Design review of a nanobody against an MmcQ/YjbR family protein

The target was an MmcQ/YjbR family DNA-binding protein from Pseudomonadota, possibly a single domain of it. Its binding site combined a strand surface with neighbouring loops.

Target sequence: MTPKQVEAAALALPGAALSIQWGDDRVYKVGGKMFAAMGAGKAPALSFKVGEVAFEMLIEREGVIPAPYLARAKWVQLTTLKAMDAVEIRERLGEAHRLVVEKLPKKLRPA

Starting nanobody sequence: EVQLVESGGGLVQPGRSLTLSCAASGFTIRDAQMGWYRQAPGKQRELVAAIIGDDTDYADSVKGRFTISRDNAKNSIYLQMNSLRPEDTALYYCAARLGLFAPKEYWGQGTQVTVSS

Predicted structure:
């Protein structure tokens, strides 16, 4: 999956918005809260929120680490987009979005 | 050159308060993820508090007692430590990353906090 395809998949989710933060980091938000983020460049890393069980399983995989500063919030980082296939990346982005949306106040949830 | 300088540590009695400061130079803290770590003798270094954009996160052991804050004008972060306990005794470190995906973590030298009668 290319960085452009990853971004398109993230922004296709209901209410998703891009925010450029911390220099060139591409941060994907819903209801003002981030659910995923990707580095700049041709071979960026990708971070996203996961469930507690998924966190423990995913960090055992090659190329998947606890996200720096975000591990307690159950975020993982793919050190390369090749660490996970395209189908799974799309599923994980959708799940990250869902996890964040369900904690939003009802009025801030996308329609 | 990136530098982080902690201050404010000391010896205090249980139940008292301290404020730690971390002065940053060589970068603008608005553009960084920053946090406080601590390491007690014989223990692994642990994250105490982090500030990432507008979000904060705390270790369960300090929630409700410790507050991280940022002052962009002074290019500094702070850790307000209330209701201190003997188990809070540790060397406290300031840390920074200059982006979510920056490979390098910068560390200060640490400031000692000792909580004892």
């Amino acid at each position: 999956m290319t960085p452009k395809q990853v971004e398109a998949a993230a922004l296709a989710l209901p209410g998703a918005a891009l925010s450029i933060q911390w220099g060139d980091d591409r941060v994907y938000k819903v209801g003002g809260k981030m659910f995923a983020a990707m580095g700049a460049g041709k071979a960026p890393a990708l971070s996203f929120k996961v469930g507690e069980v998924a966190f423990e399983m995913l960090i055992e995989r090659e190329g998947v680490i606890p996200a720096p500063y975000l591990a307690r919030a159950k975020w993982v980082q793919l050190t390369t987009l090749k660490a996970m296939d395209a189908v799974e990346i799309r599923e994980r982005l959708g799940e990250a979005h869902r996890l964040v949306v369900e904690k939003l106040p009802k009025k801030l949830r996308p329609a | 050159e990136v530098q982080l300088v902690e201050s404010g540590g000391g010896l205090v009695q249980p139940g008292r308060s301290l404020t730690l400061s971390c002065a940053a130079s060589g970068f603008t803290i608005r553009d960084a993820q920053m946090g406080w770590y601590r390491q007690a003798p014989g223990k692994q270094r642990e994250l105490v508090a982090a500030i990432i954009g507008d979000d904060t996160d705390y270790a369960d052991s300090v929630k409700g007692r410790f507050t991280i804050s940022r002052d962009n004008a002074k290019n500094s972060i702070y850790l307000q430590m209330n209701s201190l306990r003997p188990e809070d005794t540790a060397l406290y470190y300031c840390a920074a990353r200059l982006g979510l995906f920056a490979p390098k973590e910068y560390w200060g030298q640490g400031t000692q906090v000792t909580v004892s009668s």

Residues are numbered sequentially along each chain, without an antibody numbering scheme. The target's strands contributed D25, K33, M34, A37, M38, L46, S47 and Q77 to the site, and its loops contributed W22, G39, A45, P68, Y69, L70, R72 and A73. All structures and binding effects described here were inferred by computation, not observed in experiments.

In the starting model, the binder's Q33 in CDR1 and I52 in CDR2 lay against target W22 and Y69. In CDR3, L100 touched target W22, and F101 rested across the strands. Binder D55 formed a salt bridge with target K33, as did binder D57 and D60 with target R72. Each design was made from and compared with the best so far, called the reference, which was initially this nanobody.

The first design, R97E in CDR3, had lower predicted affinity. The arginine had packed against target P68 and Y69, and the glutamate variant could not be placed reliably. Either the shorter side chain or the reversed charge may have made a poorer match for this loop.

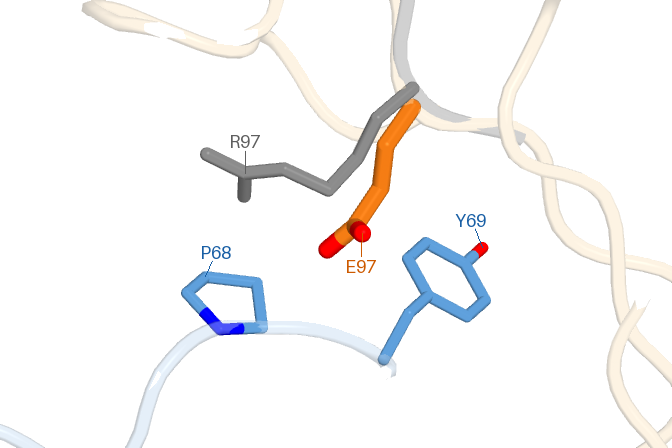
R97E near target P68 and Y69, with the variant laid onto the earlier pose, the old side chain gray, the new one orange and target residues blue. Only one of the repeated predictions is pictured each time, with dashes for its possible hydrogen bonds; some don't hold up in repeat predictions, and the text doesn't count them.

D57L in CDR2 left predicted affinity about the same and was not kept. The salt bridge to target R72 disappeared, along with a backbone hydrogen bond between binder Y58 and that arginine. The leucine only grazed target Y69, while binder Y37 gained packing there. The salt bridge seemed dispensable, as charge pairs exposed to water often are.

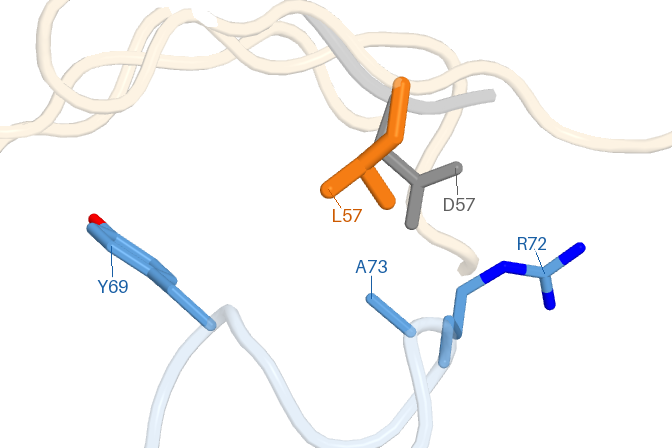
D57L beside target Y69, R72 and A73.

With Q33I, predicted affinity was much higher. Isoleucine packed against target W22 and Y69, as glutamine had, and binder L47, A50 and E105 now also packed against Y69. Replacing a polar amide with a branched hydrocarbon probably suited the aromatic rings better and let the surrounding surface close in. This design became the reference.

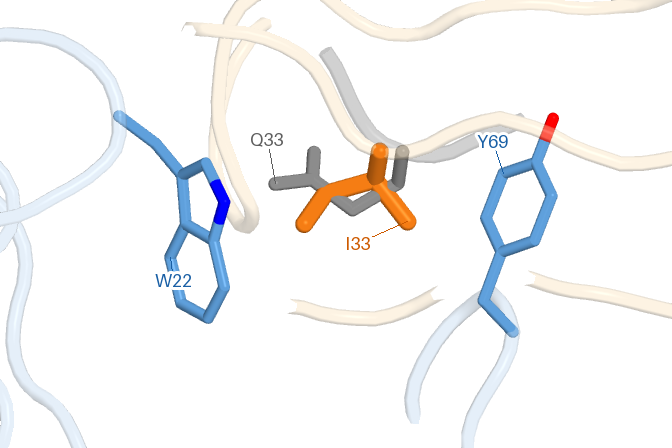
Q33I with target W22 and Y69.

A32Y+I33V+I52V+E105D lowered predicted affinity. Both valines kept their target partners, W22 and Y69 for position 33 and W22 and L70 for position 52, and the tyrosine at 32 reached W22 as faintly as alanine had. Binder D105 kept the hydrogen bond to target Y69 but lost the packing. Shortening several side chains plausibly loosened the fit, although their effects could not be separated.

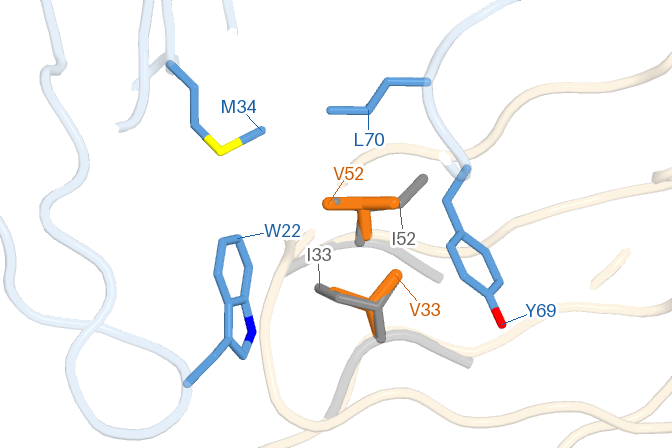
I52V and I33V among target W22, M34, Y69 and L70.

Predicted affinity was much lower for I33L+D57S+Y58R+G99A, and no dependable binding geometry emerged. The mutations reshaped the side chain against target W22 and Y69, removed an acid and added a positive charge near target R72, and replaced a glycine that had skimmed target W22 and D25. Poor shape, repulsion or a stiffer CDR3 could each have contributed.

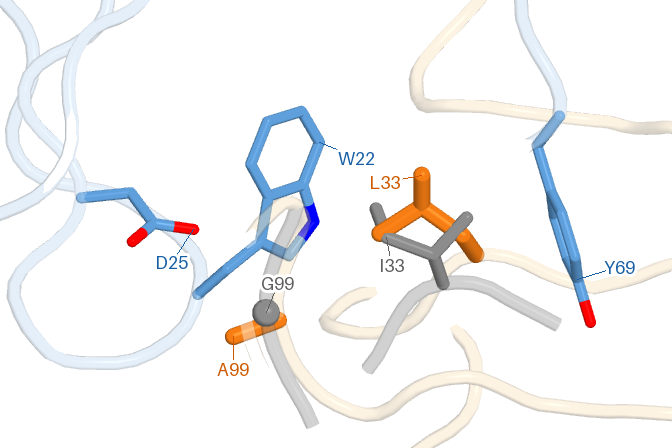
I33L and G99A near target W22, D25 and Y69.

R30I+I33Q+I52G+G53Y gave much lower predicted affinity. Glycine at 52 gave up the packing against target W22 and L70, and glutamine at 33 hydrogen-bonded to the target Y69 backbone but no longer packed against W22. The binder shifted, bringing its Y53 onto target M34 and its D31 to target Q21 and K29, while its D55 lost target K33. The new contacts apparently did not make up for the disrupted hydrophobic patch.

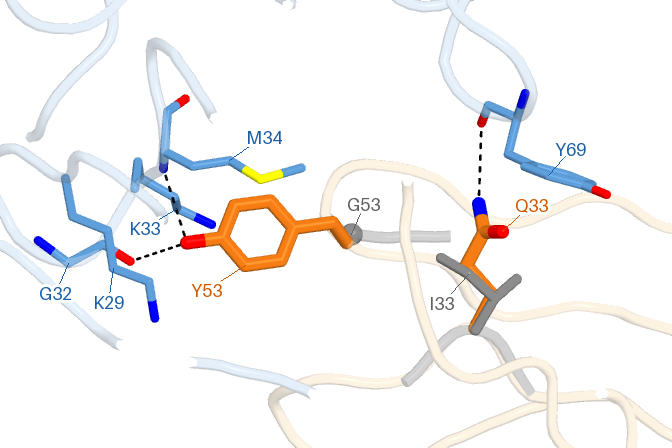
G53Y and I33Q with target K29, K33, M34 and Y69, the old binder laid onto the new pose.

For D55W+L100D+F101Q+E105I, predicted affinity was far lower, and the model settled on no clear arrangement. The replaced residues had supplied the salt bridge to target K33, packing against W22, broad coverage of the strands and a hydrogen bond to Y69. Making the hydrophobic pair at binder positions 100 and 101 polar was a likely cost, though it was not tested alone.

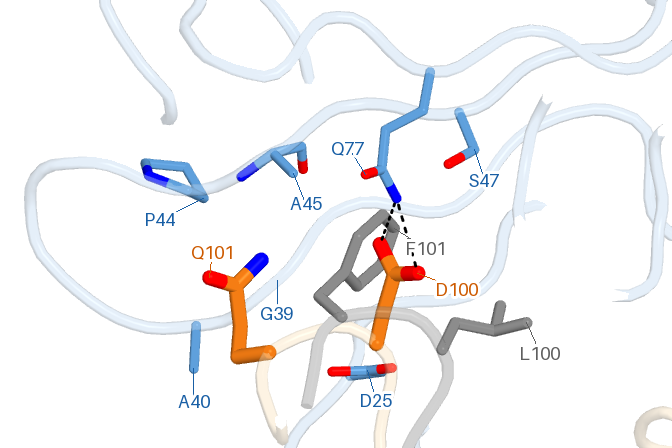
F101Q and L100D near target D25, G39, A45, S47 and Q77.

I29V+I33A+I52V+L98R also had much lower predicted affinity. Alanine at 33 still met target Y69 but lost W22, and valine at 52 kept target W22 while exchanging L70 for M34. Binder positions 29 and 98 had little or no contact before or after, so the loss of bulk around the aromatic rings was the more plausible cause.

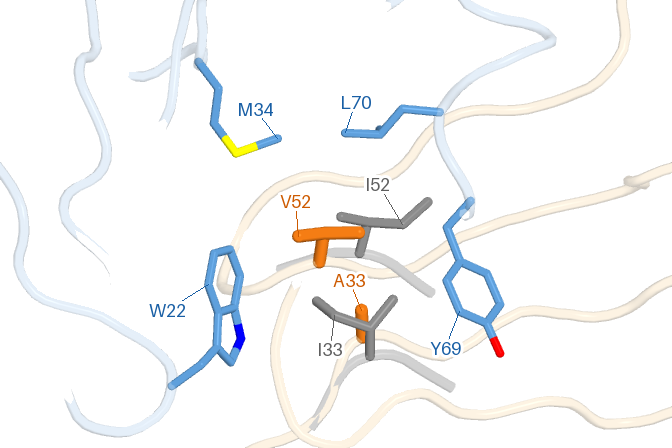
I52V and I33A among target W22, M34, Y69 and L70.

R30S+D57S+L98R+E105D gave higher predicted affinity. Serine at 57 packed against target R72 in place of the old salt bridge, and that arginine gained a bridge to binder E46 and packing with binder L47 and A59. Positions 30 and 98 still only brushed target W22, and binder D105 kept the hydrogen bond to Y69. The gain may have come from R72 settling against the framework, but no single mutation could be credited. All four entered the reference.

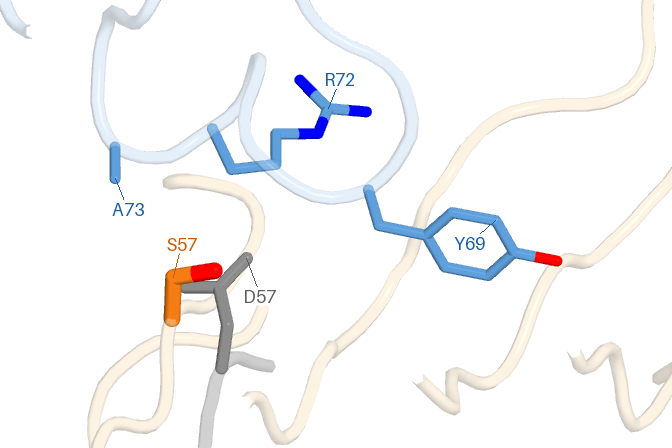
D57S beside target Y69, R72 and A73.

A96D made predicted affinity much lower. Binder position 96 lost its backbone hydrogen bond to target Y69, and binder E46 and L47 lost their contacts with target R72. A larger, charged side chain probably fitted badly at the base of CDR3 and disturbed how the target loop was held.

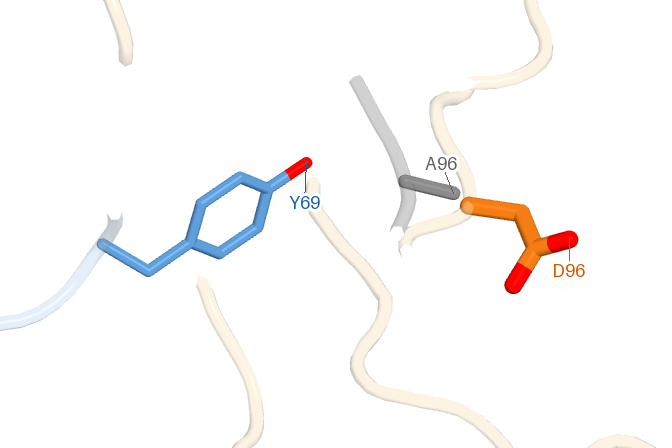
A96D with target Y69.

With I33E, predicted affinity was far lower. Isoleucine had packed against target W22 and Y69, whereas the glutamate variant had no well-defined placement. Burying a carboxylate against those rings would strip it of water with little in return.

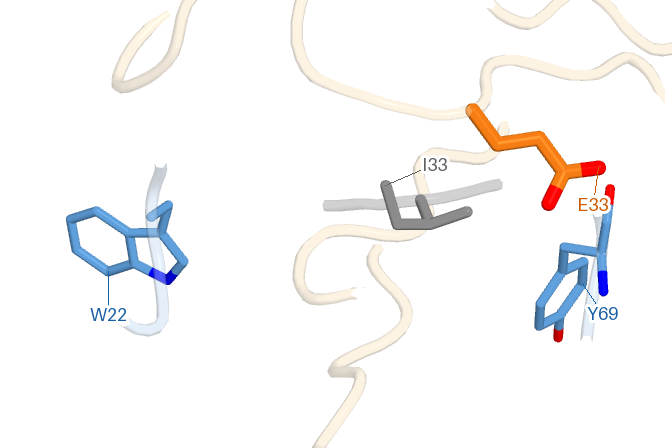
I33E with target W22 and Y69.

A32L+I52M+A96L+D105I came out much lower in predicted affinity. Methionine at 52 kept target W22 and L70 but not M34, and position 32 stayed peripheral. Binder positions 96 and 105 both lost their hydrogen bonds to target Y69, binder A95 lost its packing there, and the salt bridge to target K33 broke. A poorer fit around Y69 was a reasonable explanation, despite a new hydrogen bond from binder S57 to its backbone.

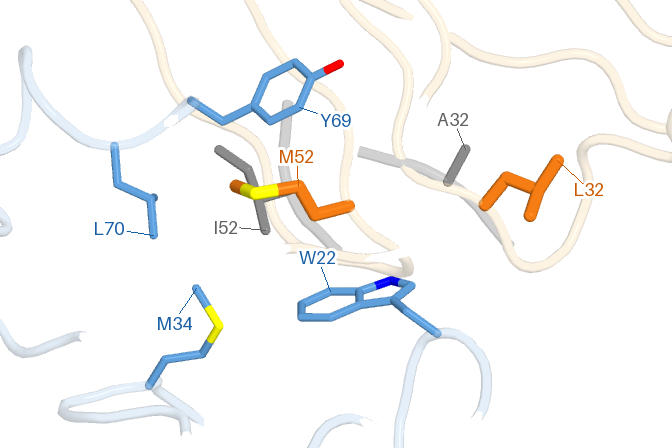
I52M and A32L near target W22, M34, Y69 and L70.

Predicted affinity was much lower with I33R, which could not be positioned with confidence. Since both charges had now fared badly in place of isoleucine, the surface formed by target W22 and Y69 appeared to favor a nonpolar partner.

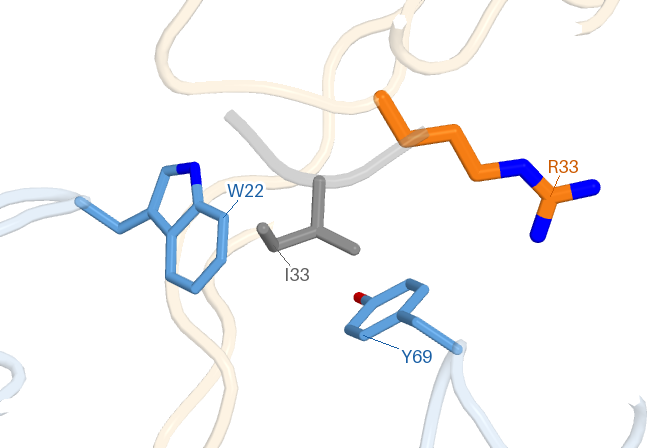
I33R with target W22 and Y69.

A96S raised predicted affinity and was carried into the reference. Serine kept the backbone hydrogen bond to target Y69 that variants with aspartate or leucine had lost, suggesting room for only a small residue. Binder D31 gained a backbone hydrogen bond to target W22 and binder L100 reached target L70, while binder A50 and I52 lost target Y69 and M34, respectively. The hydroxyl had no evident target partner, so its benefit may have been indirect.

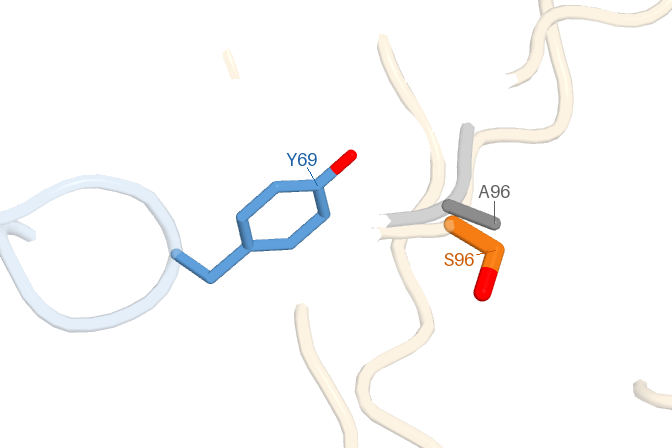
A96S with target Y69.

D31E+A32V+G99A+D105S led to much lower predicted affinity and no reliable model of the complex. Binder D31 had made the backbone hydrogen bond to target W22, A32 and G99 had lain at the edge of that residue, and D105 had packed against target Y69. Both designs containing G99A fared badly, hinting that CDR3 needed glycine's flexibility, but each carried other mutations.

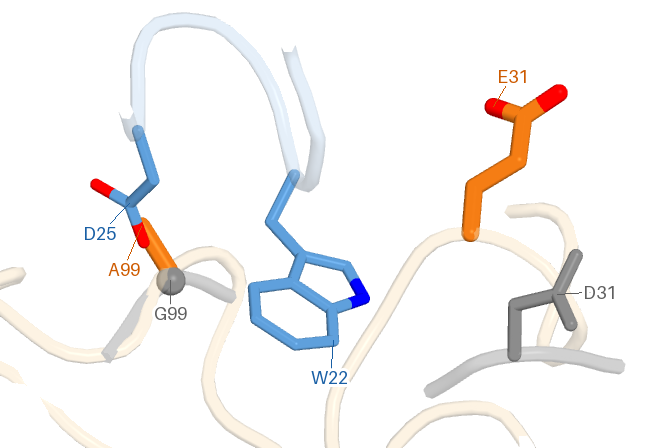
G99A and D31E near target W22 and D25.

For I52W, predicted affinity was lower. Tryptophan kept target W22 and L70 and added M34 and A73, but the backbone hydrogen bond between binder D31 and target W22 was lost. The large ring may have nudged CDR1 out of position, so that touching more of the target did not mean fitting it better.

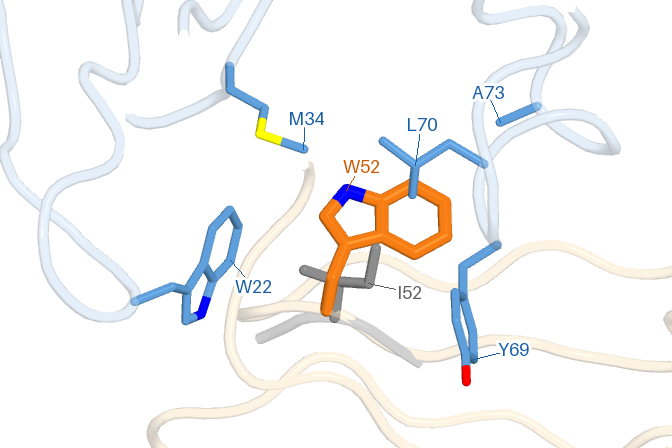
I52W among target W22, M34, Y69, L70 and A73.

S57I+R97Y+F101L+D105V had far lower predicted affinity, and its placement was uncertain. The original residues had covered target R72 and A73, P68 and Y69, and the strand surface. Leucine may have been a poor substitute for the flat ring of binder F101, but the simultaneous changes along the target loop left the cause open.

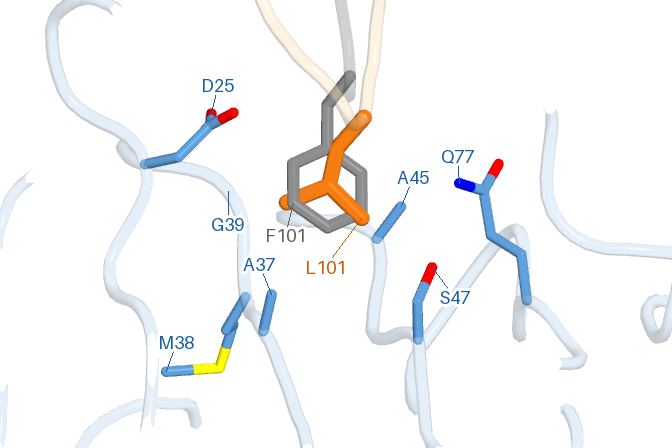
F101L with target D25, A37, M38, G39, A45, S47 and Q77.

Predicted affinity was essentially unchanged by A59E, and the reference stood. Glutamate packed against target R72 as alanine had and formed no salt bridge, so a nearby opposite charge brought no evident benefit.

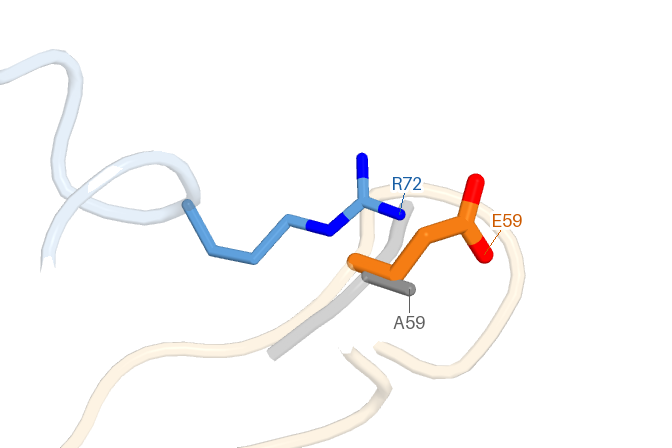
A59E beside target R72.

The best design overall was R30S+Q33I+D57S+A96S+L98R+E105D, with much higher predicted affinity than the starting nanobody and a confidently modelled interface.

Final sequence: EVQLVESGGGLVQPGRSLTLSCAASGFTISDAIMGWYRQAPGKQRELVAAIIGDDTSYADSVKGRFTISRDNAKNSIYLQMNSLRPEDTALYYCASRRGLFAPKDYWGQGTQVTVSS

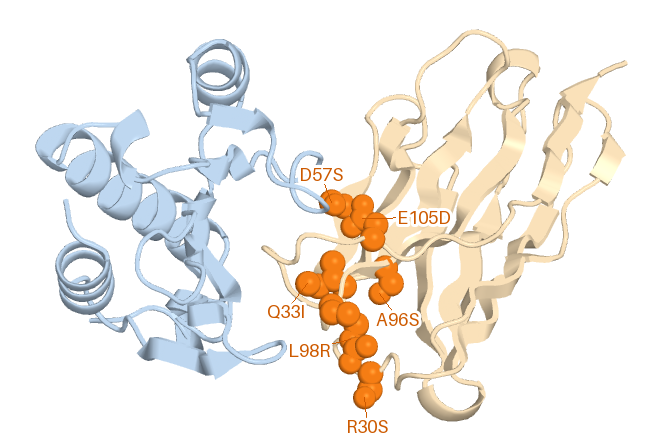
The final complex, with the target pale blue, the binder pale orange and side chains that differ from the start as orange spheres.

Above all, the predictions favored well-fitted hydrophobic side chains around target W22, Y69 and L70. Isoleucine at binder position 33 gave the clearest gain, and no design that replaced I52 did as well as its reference. Around target Y69, they favored a small residue at binder position 96, preferably serine, along with R97 and an acidic residue at 105. Target R72 was best accommodated by binder E46, L47, S57 and A59 together, and did not need an acid at 57 or 59. Binder D55 against target K33, G99 and L100 near W22, and F101 across the strands also looked worth preserving, although these, like position 105, were changed only in combinations. The predictions argued against either charge at 33, aspartate at 96, glutamate at 97, tryptophan at 52, and shrinking 33 and 52 together.